Side-chain preferences of a minibinder for a bacterial DinB family protein

A tyrosine set among arginines and a lysine is the most distinctive residue of this site on a bacterial DinB family protein. Beside its helix lie a partly hydrophobic loop and a second, polar helix. All structures and binding outcomes described here are computed predictions, with no assay behind them.

Target sequence: MAERIKKAKAELEAARQRLNQVLDAVGERTETPVYADGAAWNVRQLAIHLADADRGHNNQIKGIAEGREVIPADFDLERYNKRSVEKRAEMTLAQARESLNSTRSELNAWLDAQDEAVLDKTGRHASMKIMSIAQILDNMAEHERAHADDIARVLGI

Starting binder, 65 residues: MILPVVRQFSPETRAKFEELLRKYERYRRNGSGEGDLDVVIDFFFFLDDNFTSDEITEVFRWLDQ

Here is the predicted structure of the unmutated complex.
């Protein structure tokens, strides 16, 4: 059985449970800024970013599994992230959470259909690093948990 | 080869898809970092807006033919 896939799914689930715990406690404070620098996103915009990142990661992972290039060599992740949140400026926190649920359900179903060896296939991540699928899955969990912890810190949750 | 869902696009949406696809194919073929950084982003946004995850996979499979 695919023990590494089970472990990856468990790490993703743990990060999602942390994110959901924090987002459940936000209440009406969806527009509270989380970061003062960089993109300067509030709670809702950060959730939109996470939803977009999950969808992008799913596409990257599926492409890497088939030896396909999804992310071109000169991809500008910072520009993409900024434009993505701006494009979805009207998305509510609830809609972002629905997207996160949908894309996670898709990822879990896809992982369940894979041979464990798929986790060692490598390709270009949107950050321009060459990563294995295992490393991308780890990055997804770490990225999501880090943002969840930042929301909790800023809001005193 | 064009996905069945493309047949269901309005004429305007199909024309936009064909424009973005042509630009993206040219961008991929040239391989440089030169040019419009937004070509890739616009194509990805169109895919996200108009295709399911499985359909996006099929677009990239077609592009690699």
């Amino acid at each position: 059985m695919a023990e590494r896939i089970k472990k990856a799914k468990a790490e993703l689930e743990a990060a999602r449970q942390r994110l959901n715990q924090v987002l459940d406690a936000v209440g009406e404070r969806t527009e509270t800024p989380v970061y003062a620098d960089g993109a300067a996103w509030n709670v809702r915009q950060l959730a939109i970013h996470l939803a977009d990142a999950d969808r992008g990661h799913n596409n990257q992972i599926k492409g890497i599994a088939e030896g396909r290039e999804v992310i071109p060599a000169d991809f500008d992740l910072e520009r993409y992230n900024k434009r993505s949140v701006e494009k979805r400026a009207e998305m509510t926190l609830a809609q972002a959470r629905e997207s996160l649920n949908s894309t996670r359900s898709e990822l879990n179903a896809w992982l369940d259909a894979q041979d464990e060896a798929v986790l060692d296939k490598t390709g270009r991540h949107a950050s321009m690093k060459i990563m294995s699928i295992a490393q991308i899955l780890d990055n997804m969990a770490e990225h999501e948990r880090a943002h969840a912890d930042d929301i909790a810190r800023v809001l005193g949750i | 080869m064009i996905l069945p869902v493309v047949r269901q696009f309005s004429p305007e949406t199909r024309a936009k898809f064909e424009e973005l696809l042509r630009k993206y194919e040219r961008y991929r073929r040239n391989g440089s970092g030169e040019g419009d950084l937004d070509v890739v982003i616009d194509f990805f946004f169109f895919l996200d807006d108009n295709f399911t995850s499985d359909e996006i996979t099929e677009v990239f499979r077609w592009l690699d033919q």

The binder's third helix lies along the target's Tyr80 and its basic neighbours, while the fourth faces the target's Lys62 to Val70. Each round mutates the working design, the best so far, and is compared with it. Mutated residues belong to the binder, and the partners they touch belong to the target.

The first round makes p.Ile41Asn in the third helix, where isoleucine rests against Arg79, Tyr80 and Arg83. Predicted binding is much weaker. Asparagine keeps Tyr80 and Arg83 but loses Arg79, and a short polar group probably covers the ring and arginine stems poorly.

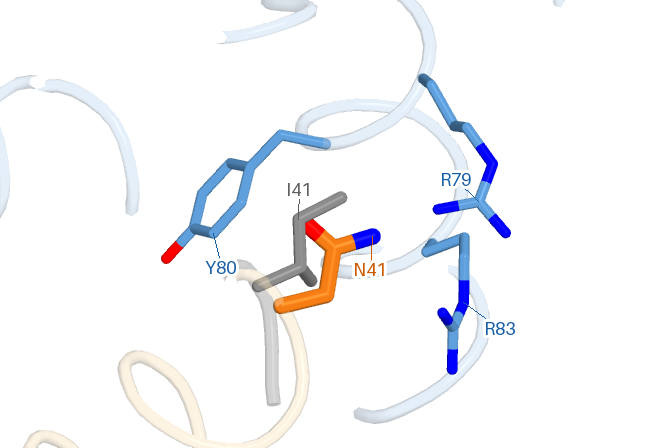
p.Ile41Asn beside Arg79, Tyr80 and Arg83, with the old side chain gray, the new one orange and target residues blue. Here and below, any dashes link polar atoms that lie close in one sampled model; the description keeps to bonds found in a majority of the models.

Further along that helix, p.Asp49Pro replaces an aspartate forming salt bridges with Lys87 and Arg88. The predicted effect is strongly negative. The variant cannot be placed reliably on the target; proline removes the charge and may also distort the helix.

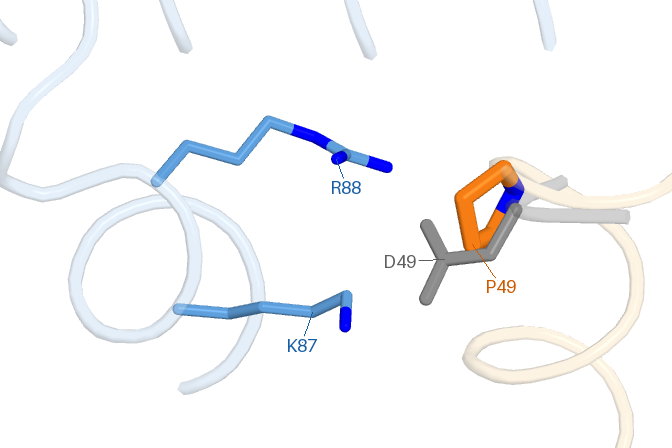
p.Asp49Pro laid onto the earlier design's pose, near Lys87 and Arg88.

Round three, p.Ile41Asp/p.Phe44Trp/p.Arg61Tyr, alters the isoleucine beside Tyr80, a phenylalanine against Phe75 and Tyr80, and an arginine that pairs with Glu66 and lies against Arg68. It is predicted to weaken binding greatly. No dependable arrangement emerges, and although another polar residue at 41 is suspect, the mutations cannot be separated.

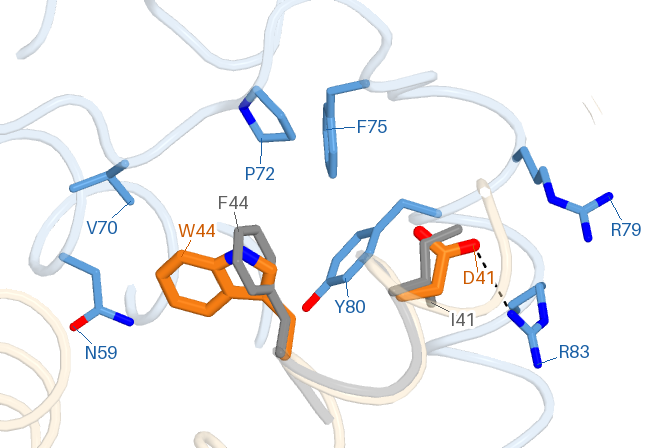
p.Ile41Asp/p.Phe44Trp among the target's Pro72, Phe75, Arg79, Tyr80 and Arg83.

In the fourth helix, p.Thr57Glu lengthens a residue that only grazes Lys62. Predicted binding is weaker. Glutamate lies against Lys62 and pairs with Arg68, but it also approaches Glu66, whose repulsion may outweigh those gains.

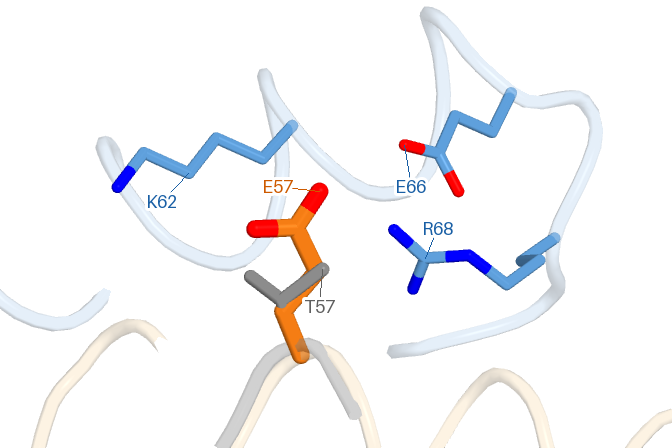
p.Thr57Glu with the target's Lys62, Glu66 and Arg68.

Round five replaces the same threonine, at the edge of Lys62, through p.Thr57Gln. This is predicted to strengthen binding, and the variant becomes the working design. Glutamine lies along Lys62 and hydrogen-bonds to the backbone of Asn59 and Gly63. The binder's Ser53 gains hydrogen bonds to Asn59 and Glu106, and its Asp54 pairs with Lys62, although its Asp48 loses salt bridges to Arg55 and Arg88. The amide probably succeeds by offering glutamate's reach, with hydrogen-bond donors and no charge.

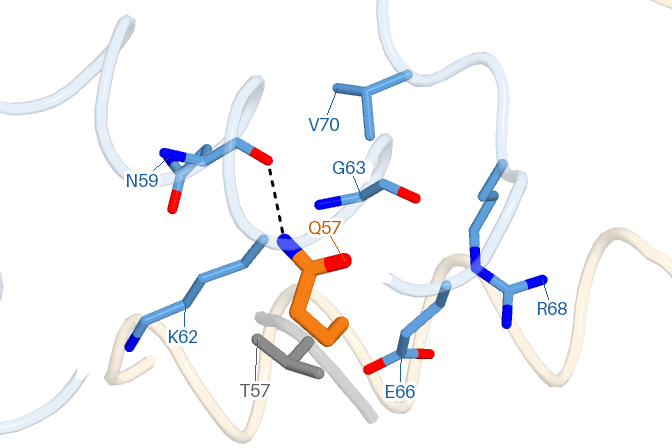
p.Thr57Gln with the target's Asn59, Lys62, Gly63 and Glu66.

Next, p.Asp48Leu removes a third-helix aspartate that now touches Arg55 and hydrogen-bonds to Tyr80. The predicted effect is negative. Leucine still meets Arg55, adding a hydrogen bond through its own backbone, but the bond to Tyr80 disappears, suggesting that a polar tip matters here.

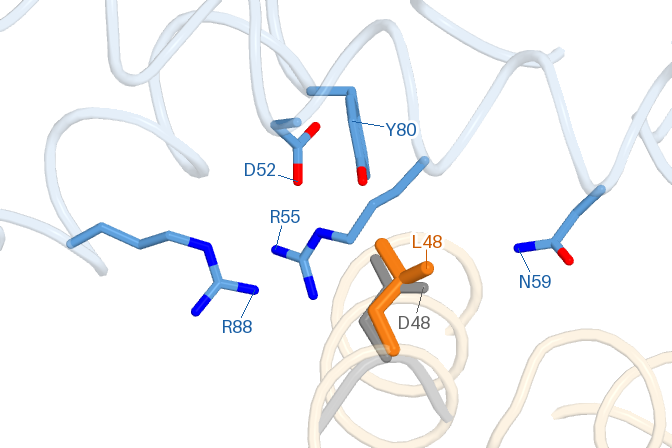
p.Asp48Leu near the target's Arg55, Tyr80 and Arg88.

Round seven, p.Ile41Phe/p.Asp48Gln/p.Thr52Asn, changes both of those Tyr80 neighbours, the isoleucine and the aspartate, plus a loop threonine with no steady partner. Predicted binding is essentially unchanged, and the working design stays. Phe41 keeps the isoleucine's partners and adds Phe75, Gln48 hydrogen-bonds to Tyr80 and Arg88, and Asn52 brushes Glu106. Losses elsewhere, including the binder's Tyr27 contact with Asp74, may offset these additions.

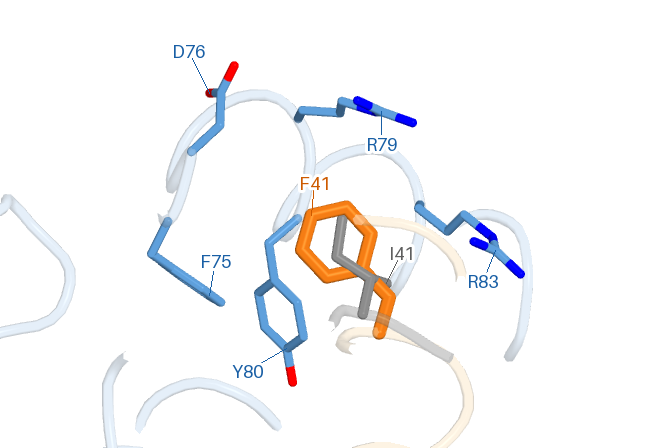
p.Ile41Phe among the target's Phe75, Arg79, Tyr80 and Arg83.

The mutation p.Phe45Leu shrinks a third-helix residue spanning Tyr80, Arg83, Ser84 and Lys87. It is predicted to weaken binding. Leucine loses Arg83 while holding the rest, perhaps because it covers less surface than a ring.

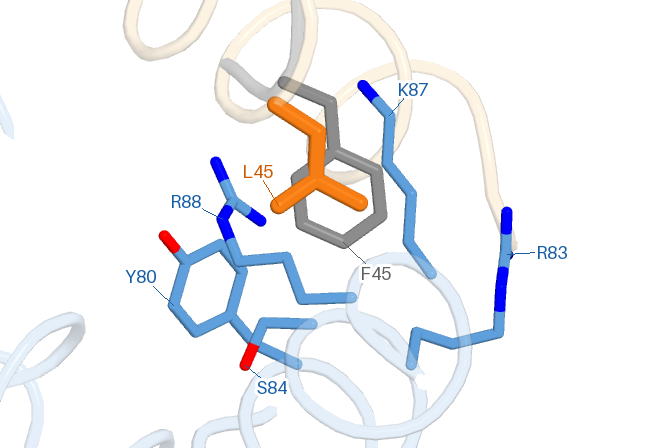
p.Phe45Leu beside the target's Tyr80, Arg83, Ser84 and Lys87.

Round nine, p.Phe45Tyr, adds a hydroxyl to that same ring between Tyr80 and Lys87. Predicted binding is far weaker. The tyrosine hydrogen-bonds to Arg88 and the Ser84 backbone but leaves Tyr80 and Arg83, while the binder's Ile41 loses Arg79 and its Asp49 loses Lys87. In this setting, the new bonds seem to come at the expense of central packing.

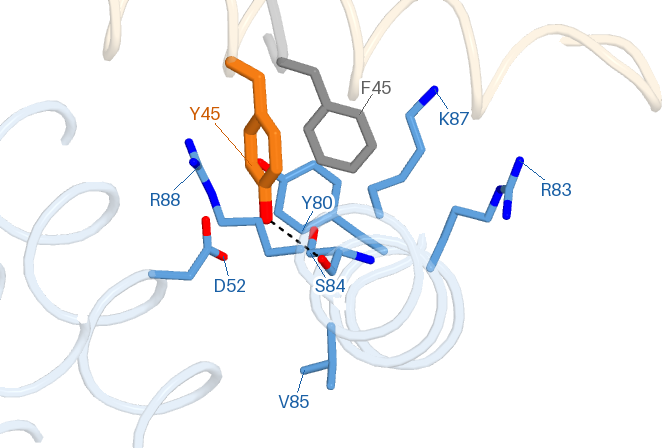
p.Phe45Tyr with the target's Tyr80, Arg83, Ser84, Lys87 and Arg88.

Early in the third helix, p.Asp38Gln neutralises an aspartate paired with Arg79 and Arg83. The predicted effect is large and negative. Glutamine keeps only a hydrogen bond to Arg83, and the binder's Asp42, Ile41 and Phe44 lose Arg83, Arg79 and Phe75 respectively. The charge probably anchors this end of the helix.

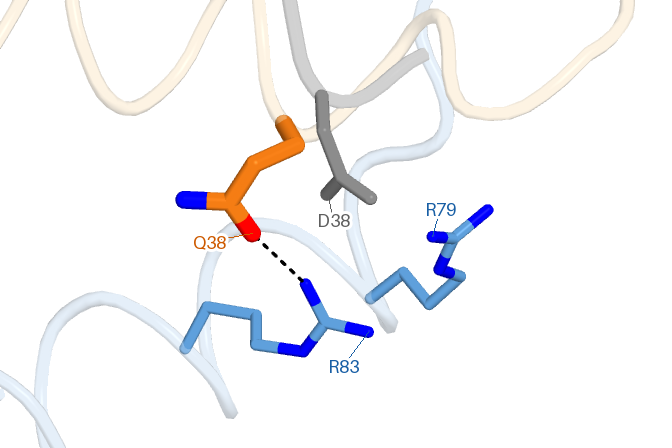
p.Asp38Gln facing the target's Arg79 and Arg83.

With p.Phe45His, the ring spanning Tyr80, Arg83, Ser84 and Lys87 becomes smaller and more polar. Predicted binding is weaker. Histidine hydrogen-bonds to Ser84 and touches Arg88 but gives up the other partners, and the binder's Asp38 and Ile41 both lose Arg79. The helix appears to shift from its seat.

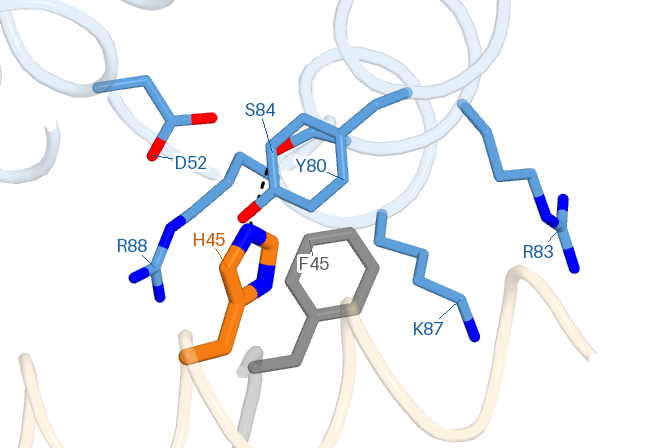
p.Phe45His near the target's Tyr80, Arg83, Ser84 and Arg88.

Round twelve, p.Leu37Gln/p.Phe45Tyr/p.Thr52Asn, involves a third-helix leucine skimming Asp74, Asp76 and Arg79, the same phenylalanine beside Tyr80, and the unengaged loop threonine. The combination is predicted to weaken binding. Gln37 hydrogen-bonds to Asp74 and the Asp76 backbone, and Asn52 skims Glu106. Tyr45 here retains the phenylalanine's partners and bonds to the backbone of Tyr80 and Ser84. The binder's Ile41 loses Arg83 and its Ser53 loses Asn59, but the contacts do not clearly explain the result.

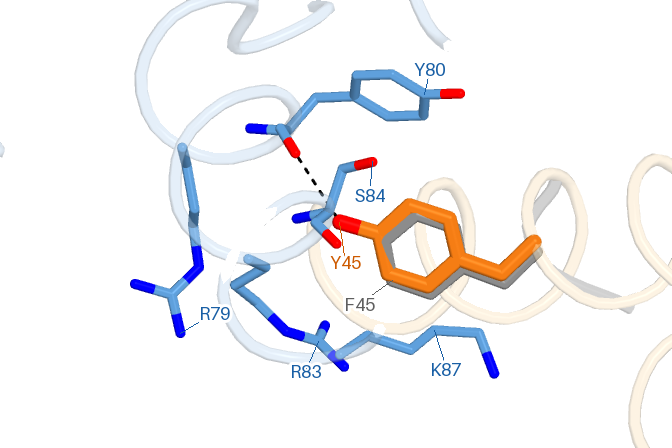
p.Phe45Tyr among the target's Arg79, Tyr80, Arg83, Ser84 and Lys87.

In p.Phe44Lys/p.Ser53Gln/p.Arg61Gln, the outgoing phenylalanine touches Pro72 and Phe75, the fourth-helix serine bonds to Asn59, Lys62 and Glu106, and the arginine pairs with Glu66. Predicted binding is much weaker. The binder's position becomes uncertain; a charge facing the hydrophobic loop is one plausible cause among several.

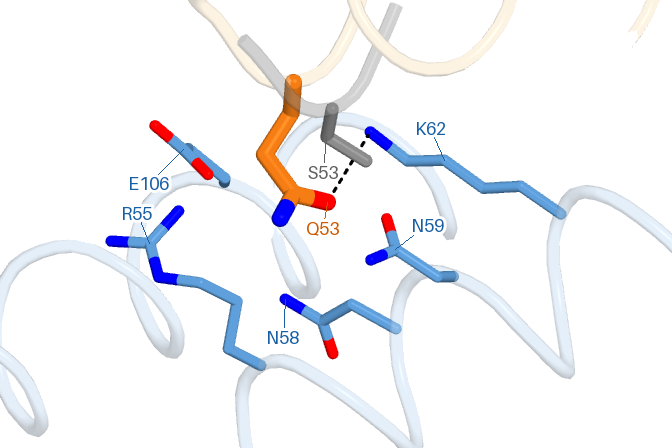
p.Ser53Gln near the target's Asn59, Lys62 and Glu106.

Round fourteen, p.Ile41Val, trims one carbon from the residue against Arg79, Tyr80 and Arg83. The predicted effect is strongly negative. Valine touches Lys87 in place of Arg79, and the binder's Asp42 and Phe45 lose Arg83. Like asparagine, it seems to lack the necessary reach, so hydrophobicity alone appears insufficient.

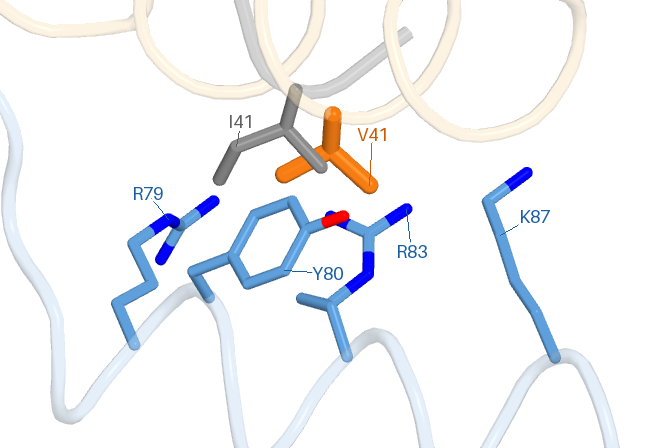
p.Ile41Val with the target's Arg79, Tyr80, Arg83 and Lys87.

The set p.Ile41Gly/p.Asp49Gly/p.Phe60Asp replaces that isoleucine, the aspartate paired with Lys87 and Arg88, and a fourth-helix phenylalanine against Arg68 and Val70. It is predicted to weaken binding severely. No trustworthy complex results, perhaps because packing and a charge pair go together while glycines loosen the helix.

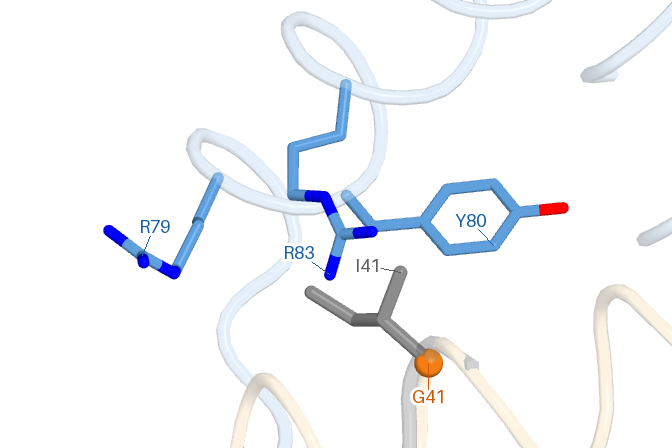
p.Ile41Gly laid onto the earlier design's pose, beside Arg79, Tyr80 and Arg83.

Round sixteen makes p.Ile56Asn in the fourth helix, where isoleucine leans against Asn59. Predicted binding is weaker. Asparagine scarcely reaches that partner, suggesting that nonpolar bulk serves better even opposite a polar residue.

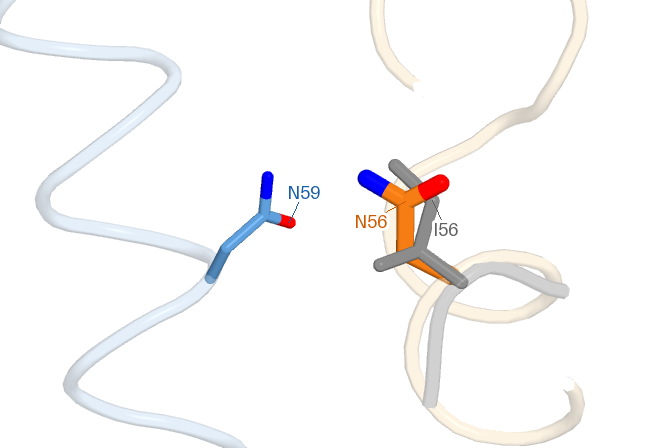
p.Ile56Asn opposite the target's Asn59.

Then p.Phe44Ala/p.Ser53Val/p.Phe60Leu removes the rings against Pro72 and Phe75 and against Arg68 and Val70, together with the hydroxyl near Asn59, Lys62 and Glu106. The predicted effect is large and negative. The placement is too doubtful to interpret, though reduced cover of the target's loop and lost hydrogen bonds could each contribute.

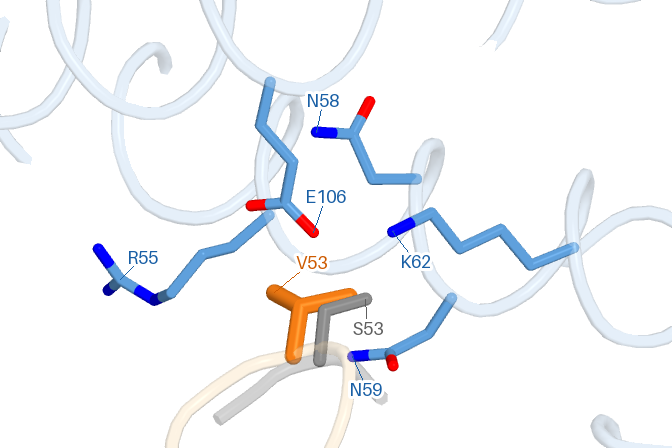
p.Ser53Val near the target's Asn59, Lys62 and Glu106.

Round eighteen, p.Phe44Ala/p.Asp48Gly/p.Ser53Val, replaces the same Phe75-facing ring and hydrogen-bonding serine, along with the aspartate touching Arg55 and Tyr80. Predicted binding is far weaker. Again no reliable complex forms, casting suspicion on the shared mutations at 44 and 53 without isolating either.

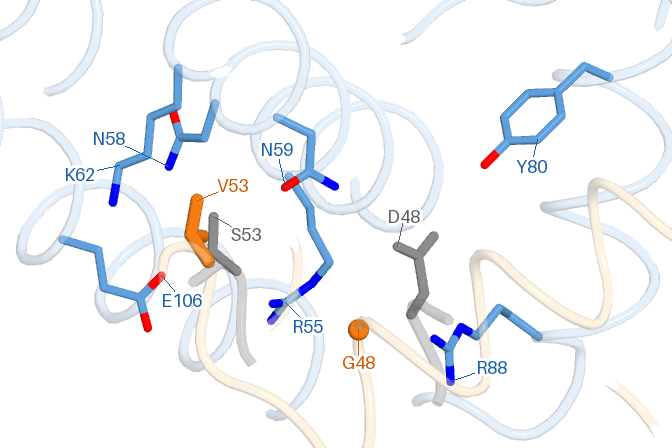
p.Ser53Val/p.Asp48Gly with the target's Arg55, Asn59, Lys62, Tyr80 and Glu106.

Round nineteen, p.Ile41Phe/p.Phe45Tyr/p.Asp48Gln, changes successive helical turns that all touch Tyr80 and between them reach Arg55, Arg79, Arg83, Ser84 and Lys87. The combination is predicted to strengthen binding and becomes the working design. Phe41 keeps the isoleucine's partners and adds Phe75 and Asp76. Tyr45 keeps the phenylalanine's, adds Arg88, and hydrogen-bonds to the backbone of Tyr80 and Ser84. Gln48 bonds to the target's Asp52 and Tyr80, while the binder's Val40 loses Pro72 and Phe75. Since tyrosine alone was strongly unfavourable, its new neighbours may help seat it, but no single mutation can take the credit.

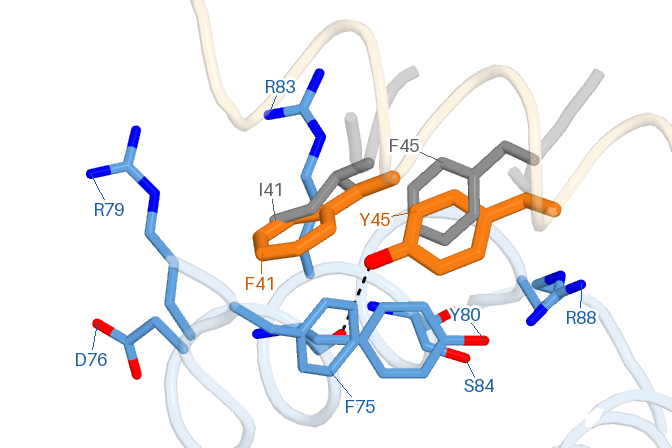
p.Phe45Tyr/p.Ile41Phe among the target's Phe75, Asp76, Arg79, Tyr80, Arg83, Ser84 and Arg88.

This design, p.Ile41Phe/p.Phe45Tyr/p.Asp48Gln/p.Thr57Gln relative to the start, is the best overall, with a confidently modelled interface and much stronger predicted binding than the starting binder.

Final sequence: MILPVVRQFSPETRAKFEELLRKYERYRRNGSGEGDLDVVFDFFYFLQDNFTSDEIQEVFRWLDQ

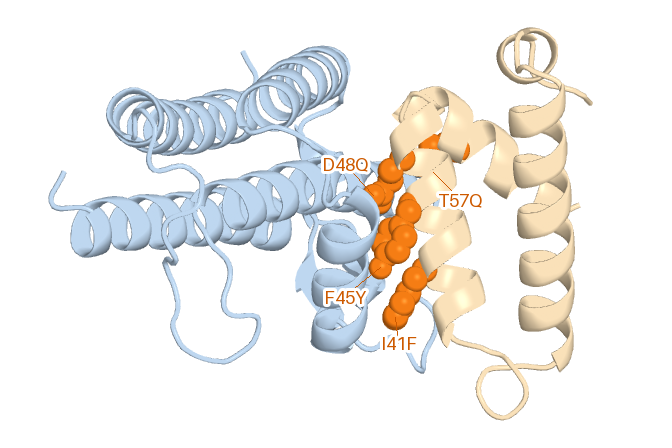
The whole final complex, with the target pale blue, the binder pale orange and side chains that differ from the start as orange spheres.

Against this target, the predictions favor large side chains around its Tyr80, flanked by acids that meet its basic residues. Binder position 41 needs enough nonpolar bulk to reach Arg79, as isoleucine or phenylalanine provides. Position 45 prefers a large aromatic ring covering Tyr80 and Arg83: phenylalanine, or tyrosine when accompanied by Phe41 and Gln48. Position 48 suits a polar group that can bond to Tyr80, and position 38 an aspartate for Arg79 and Arg83. In the fourth helix, the predictions favor isoleucine at 56 and a neutral glutamine at 57 that reaches the target's backbone.

The binder's Phe44, Ser53, Phe60 and Arg61 are reasonable to keep, although they were changed only in combinations, as are Asp49, whose sole single replacement was proline, and the untested Asp42. The predictions argue against short residues at 41, leucine, histidine or an unaccompanied tyrosine at 45, leucine at 48, neutralising 38, an acid at 57 near the target's Glu66, and proline or glycine in the third helix.